# Nanobody mutations at the interface with a Bacillus Bro-N domain-containing protein

The target was a Bro-N domain-containing protein from Bacillus.

Target sequence: MNAENLEVFKVGEFFYESECGKVRSIRAVEVVDGSVLFLAHDIAKHVLGVSNPFSLTRSVDDRSKVELVLTFTEGQNPQRYILVDLEGLRCMVYRARSSEVNRLDFINWIKQKSVN

Starting nanobody, numbered sequentially along the chain: EVQLVESGGGVVQPGGSLRLSCAASGFTFSDYFMSWVRQAPGKGPEWVSSISGIGSLPLYADSVKGRFTISRDNSKNTLYLQMNSLRPEDTALYYCARDSEPGGVRWYGDYFDHSSQGTLVTVSS

All structures and binding outcomes here were predicted from modelled complexes, not measured.

## Round 1: L59→R

Binder L59, at the end of CDR2, only grazed target F15. In silico, L59→R left affinity about the same, and it was not kept. The arginine formed a salt bridge with target E13, but binder S56 lost its hydrogen bond to target E17, so the changes may have cancelled.

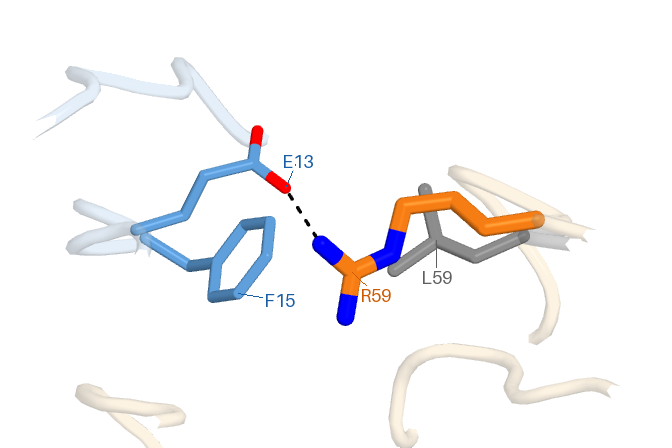
L59→R near target E13 and F15, with the old binder laid onto the new pose (old side chain gray, new orange, target residues blue). Each close-up shows one of several predicted models, with close polar atoms joined by dashes; the discussion ignores those that don't recur across predictions.

## Round 2: R106→Y

In CDR3, R106 made a backbone-to-backbone hydrogen bond with target E13 and lay against target F15. With tyrosine there, the complex was predicted to form less readily, so arginine stayed. No reliable pose emerged; a rigid ring may fit beside F15 less well than a long, flexible chain.

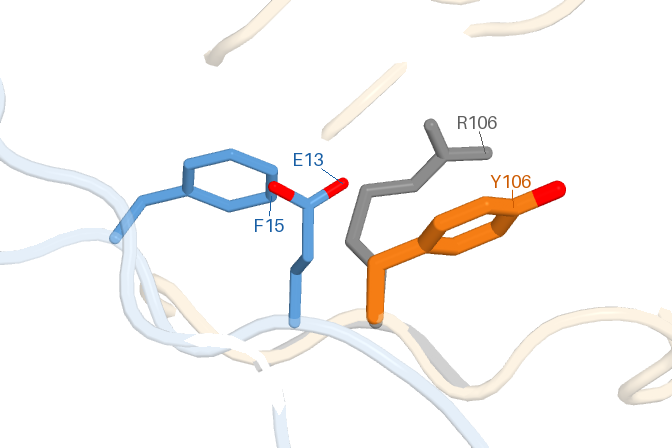
R106→Y with target E13 and F15.

## Round 3: W107→T

Binder W107 covered a broad patch of target strand residues: K10, V11, G12, F14, A28, V29, E30 and V36. The prediction marked W107→T as probably a worse binder, and it was dropped. The variant could not be placed confidently, and threonine was presumably too small to span that patch.

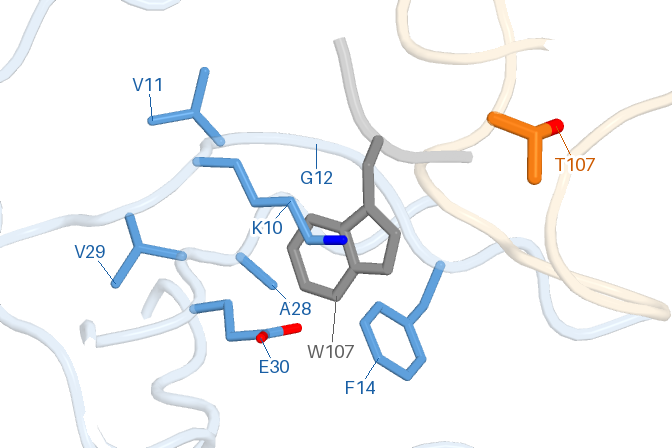
W107→T laid onto the earlier pose, with target K10, V11, G12, F14 and A28 to E30.

## Round 4: G104→E

Binder G104 paired its backbone with that of target F15. Computed affinity fell with G104→E, so glycine remained. The pose was uncertain, but a side chain here may obstruct the close approach of the two backbones.

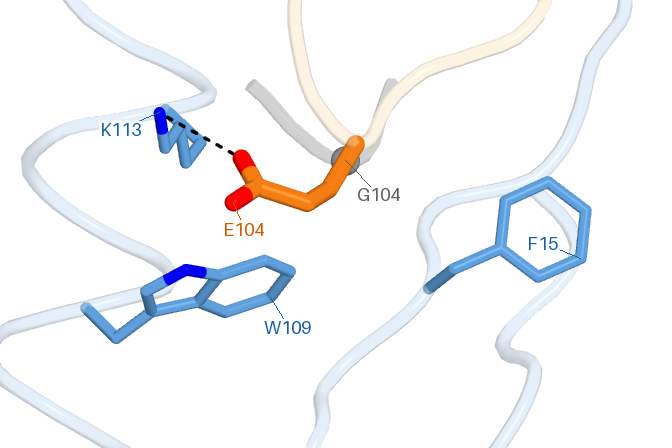
G104→E with target F15, W109 and K113.

## Round 5: V105→W

Binder V105 touched F14 on a target strand and K113 on a target helix. Upon V105→W, the modelled complex formed less readily, and valine was retained. There was no dependable pose, though tryptophan was plausibly too bulky for the space.

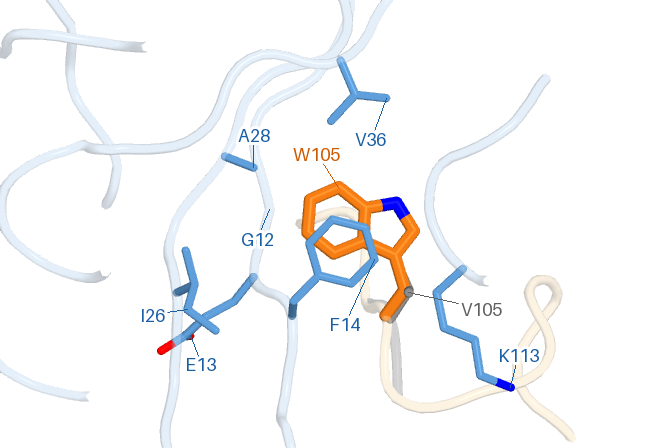
V105→W amid target residues including F14, A28, V36 and K113.

## Round 6: S56→G

In CDR2, S56 hydrogen-bonded to target E17. The prediction rated S56→G a likely better binder, making it the best design so far. G56 bonded to E17 through its backbone, and binder I54 gained a similar bond. Glycine may have let the loop turn its backbone amides toward the carboxylate.

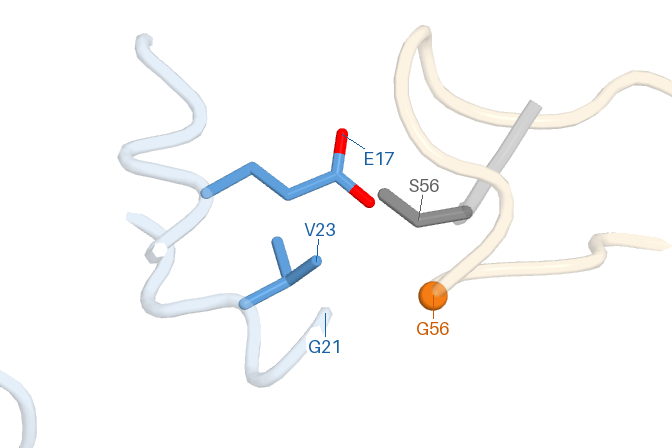
S56→G with target E17, G21 and V23.

## Round 7: Y108→Q

Binder Y108 paired backbones with target V11, rested on V11, G12, E13 and F72, and hydrogen-bonded to E13. In silico, Y108→Q raised affinity, and it was carried forward. Glutamine kept both V11 interactions and bonded to the backbone of target F72, suggesting that the ring was dispensable.

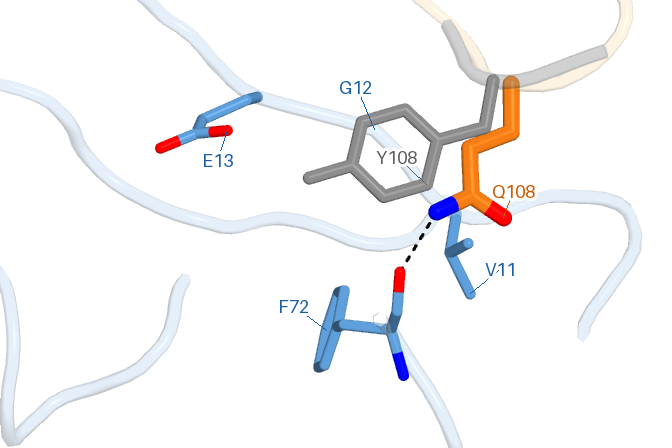
Y108→Q with target V11, G12, E13 and F72.

## Round 8: V105→G

This mutation removed the binder side chain that met target F14 and K113. The complex was predicted to form far less readily than with the best design so far, so V105 stayed. No trustworthy pose resulted. Since tryptophan also lost ground, the site seemed to prefer a medium-sized hydrophobic group.

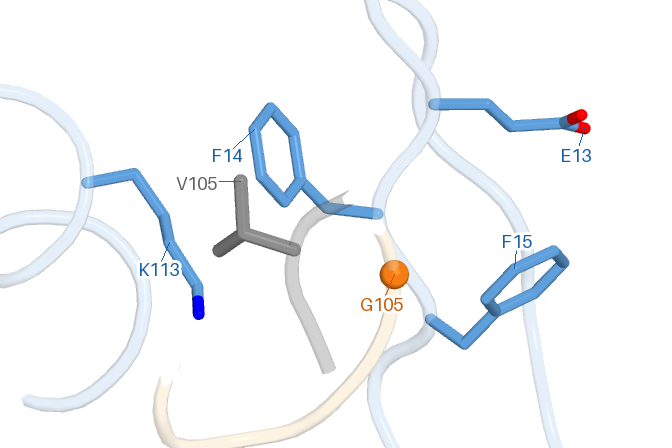
V105→G with target E13, F14, F15 and K113.

## Round 9: G53→L

G53 in CDR2 offered a backbone hydrogen bond to target E17. G53→L was modelled as probably a better binder and joined the best design so far. Leucine made the same bond and nothing new, so the contacts did not explain the gain. It may have stiffened the loop in a useful shape.

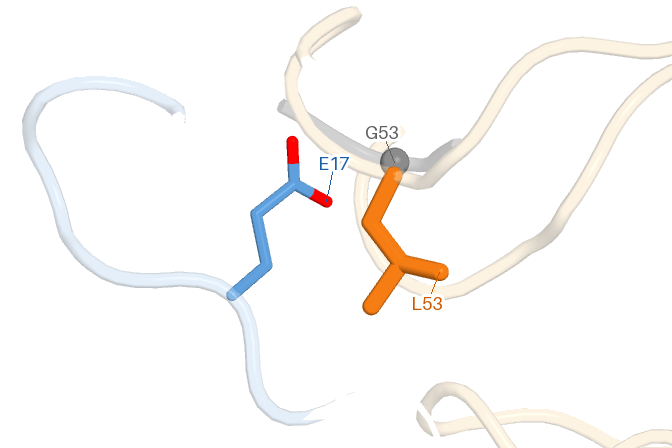
G53→L with target E17.

## Round 10: G103→T

G103 in CDR3 only brushed target K113. Computed affinity dropped sharply with G103→T, which was discarded. Threonine did pack against K113, so the contacts left the loss unexplained; perhaps its beta branch strained the loop.

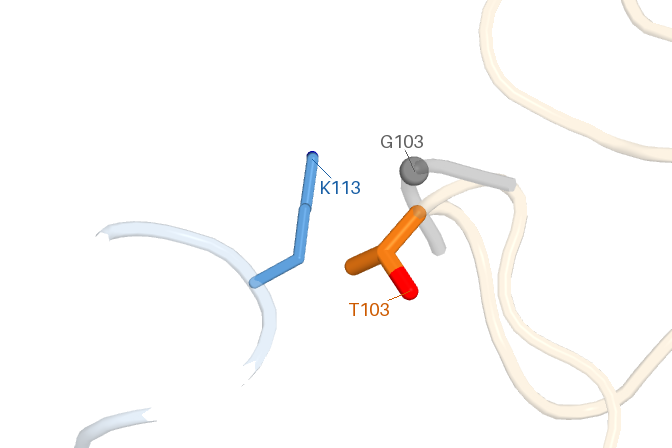
G103→T with target K113.

## Round 11: G103→Y + Q108→Y

Binder G103 had little contact with target K113, while binder Q108 held target V11 by packing and a backbone bond. Upon both mutations, the modelled complex formed more readily, and both were kept.

Y103 leaned on target K113 and made a backbone hydrogen bond to target W109. Y108 recovered its contacts with target G12, E13 and F72. Engaging the helix may have helped, but neither mutation was tested alone in this background.

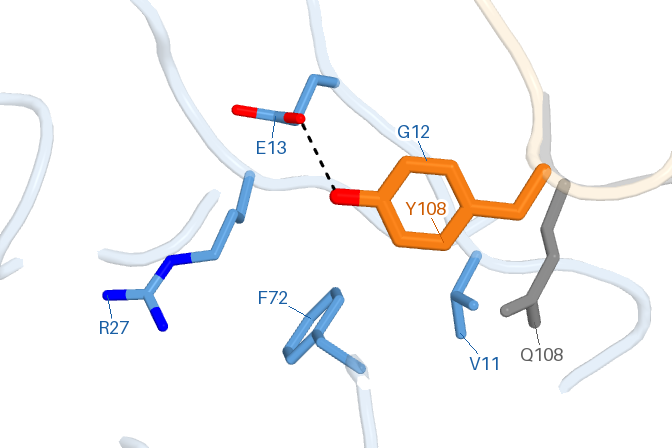
Q108→Y with target V11, G12, E13, R27 and F72.

## Round 12: Y103→I

Binder Y103 engaged the target helix at W109 and K113. The prediction flagged Y103→I as probably a much worse binder, and tyrosine stayed. The pose was unresolved. Isoleucine is beta-branched like threonine, supporting the idea that bulk close to the backbone was unwelcome here.

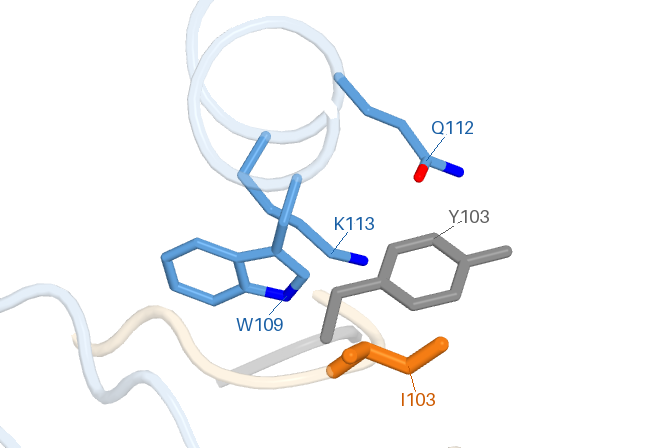
Y103→I with target W109, Q112 and K113.

## Round 13: I54→L + G104→L

Binder I54 touched target E17 and E19 and bonded to E17 through its backbone; binder G104 paired with target F15. In silico, the two mutations lowered affinity greatly, and neither was kept. No reliable pose was found. Crowding at 104 would fit round 4, but the effects could not be separated.

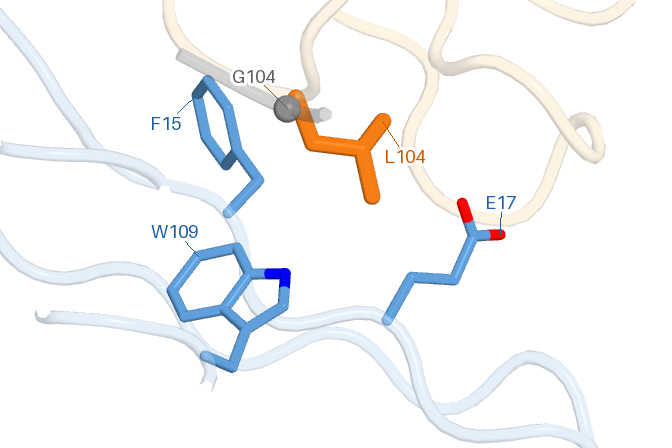
G104→L with target F15, E17 and W109.

## Round 14: G104→M

Here binder G104, the backbone partner of target F15, was changed alone. With methionine, the complex was expected to form far less readily, so glycine remained. The variant had no convincing pose. Charged and hydrophobic replacements had both lost, which pointed to limited room or a backbone shape that favors glycine.

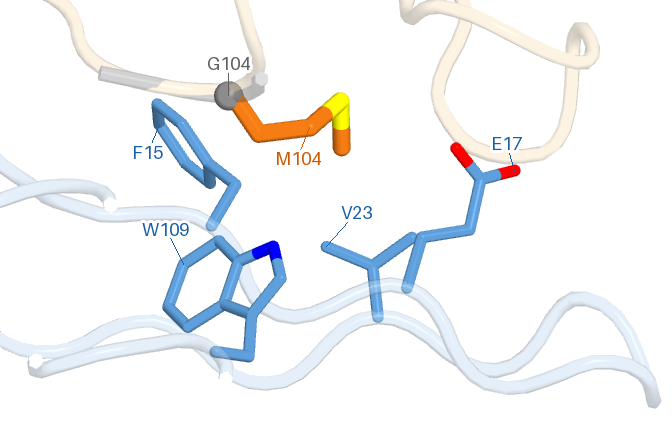
G104→M with target F15, E17, V23 and W109.

## Round 15: R106→S

Binder R106 still paired with target E13 and lay along F15. R106→S was predicted to be a much worse binder and was dropped. Its placement was uncertain. Serine was probably too short to reach F15, and since tyrosine also lost, both length and flexibility may have mattered.

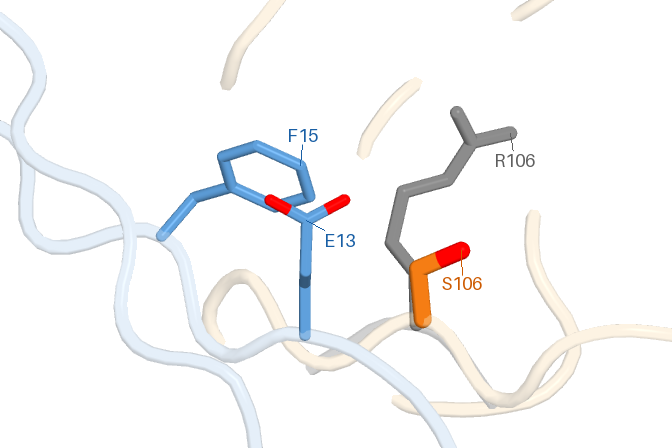
R106→S with target E13 and F15.

## Round 16: G56→Q

Binder G56 held target E17 by a backbone hydrogen bond. G56→Q lowered computed affinity and was not kept. Yet glutamine retained that bond, packed against E17 and bonded to the backbones of target S18, E19 and G21. These contacts did not explain the loss, though glycine's advantage over both serine and glutamine suggested that loop geometry counted for more.

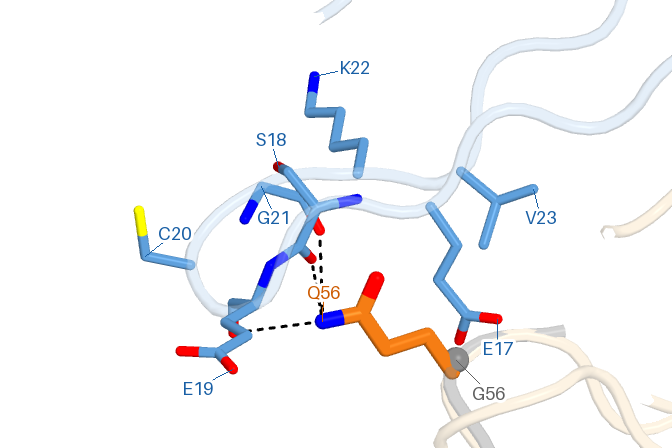
G56→Q with target E17 through V23.

## Round 17: W107→Y

Binder W107 spanned target K10, V11, G12, F14, A28, V29 and E30. Upon W107→Y, the modelled complex formed far less readily, so tryptophan stayed. Tyrosine touched only K10 and E30. It hydrogen-bonded to E30, and binder Y103 gained a backbone bond to target K113, but these apparently could not replace the indole's broad packing.

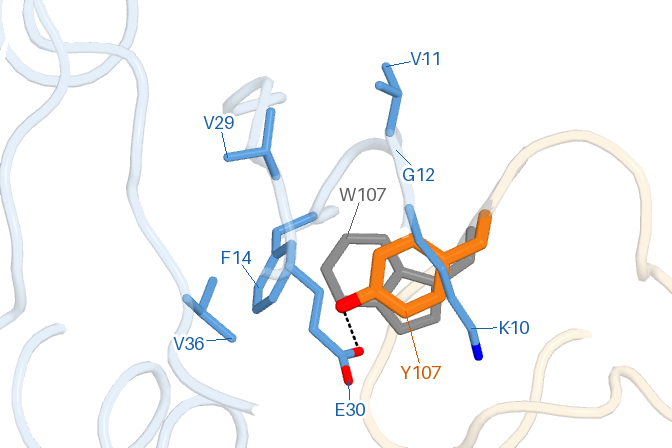
W107→Y with target residues including K10, F14, V29 and E30.

## Round 18: F33→L

F33 in CDR1 rested against target F15. The prediction marked F33→L as probably a far worse binder, and it was discarded. Leucine still reached F15, but binder R106 no longer did, so the phenyl ring may have organized the packing around that target residue.

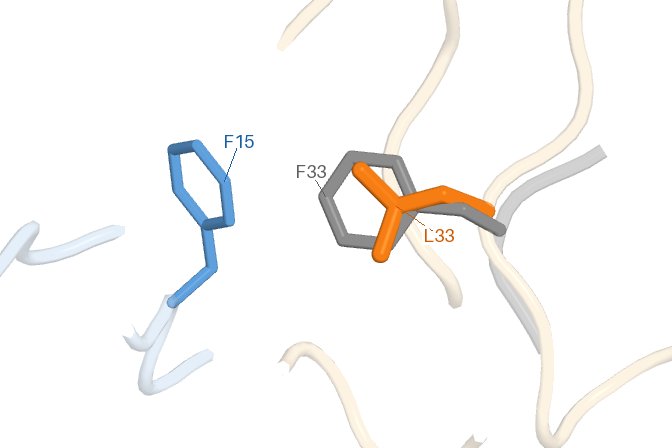
F33→L with target F15.

## The best design and what the target wants

The overall best design came from round 11. It differed from the start by G53→L + S56→G + G103→Y and was predicted to bind far better, with a confidently modelled interface.

Final sequence: EVQLVESGGGVVQPGGSLRLSCAASGFTFSDYFMSWVRQAPGKGPEWVSSISLIGGLPLYADSVKGRFTISRDNSKNTLYLQMNSLRPEDTALYYCARDSEPYGVRWYGDYFDHSSQGTLVTVSS

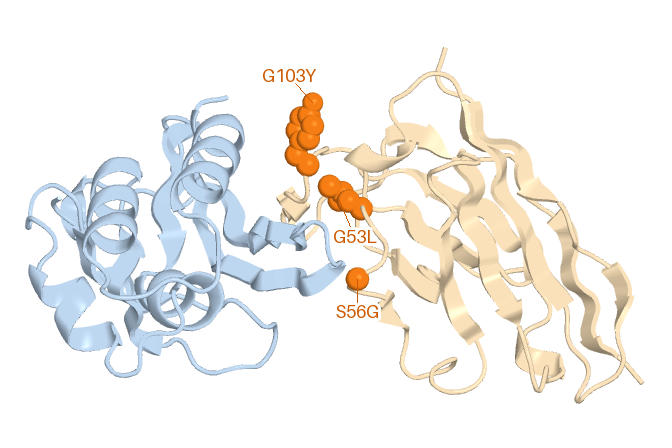
The final complex, with the target pale blue, the binder pale orange and side chains that differ from the start as orange spheres.

The predictions favor a CDR3 that pairs backbones with the target strand: binder 104, 106 and 108 opposite target F15, E13 and V11. They prefer glycine at 104, a modest hydrophobic valine at 105, a long arginine at 106 and a broad tryptophan at 107. Position 108 accepts glutamine or tyrosine, and tyrosine at 103 suits the target helix.

Outside CDR3, they favor an aromatic binder F33 on target F15, which binder L57 also touches, and a CDR2 that surrounds target E17 with backbone hydrogen bonds, with leucine at 53 and glycine at 56.

They argue against beta branching at 103, side chains at 104, large size changes at 105 and smaller residues at 33, 106 or 107. Extra polar contacts alone, as with binder R59, Q56 and Y107, were no guarantee of better predicted binding.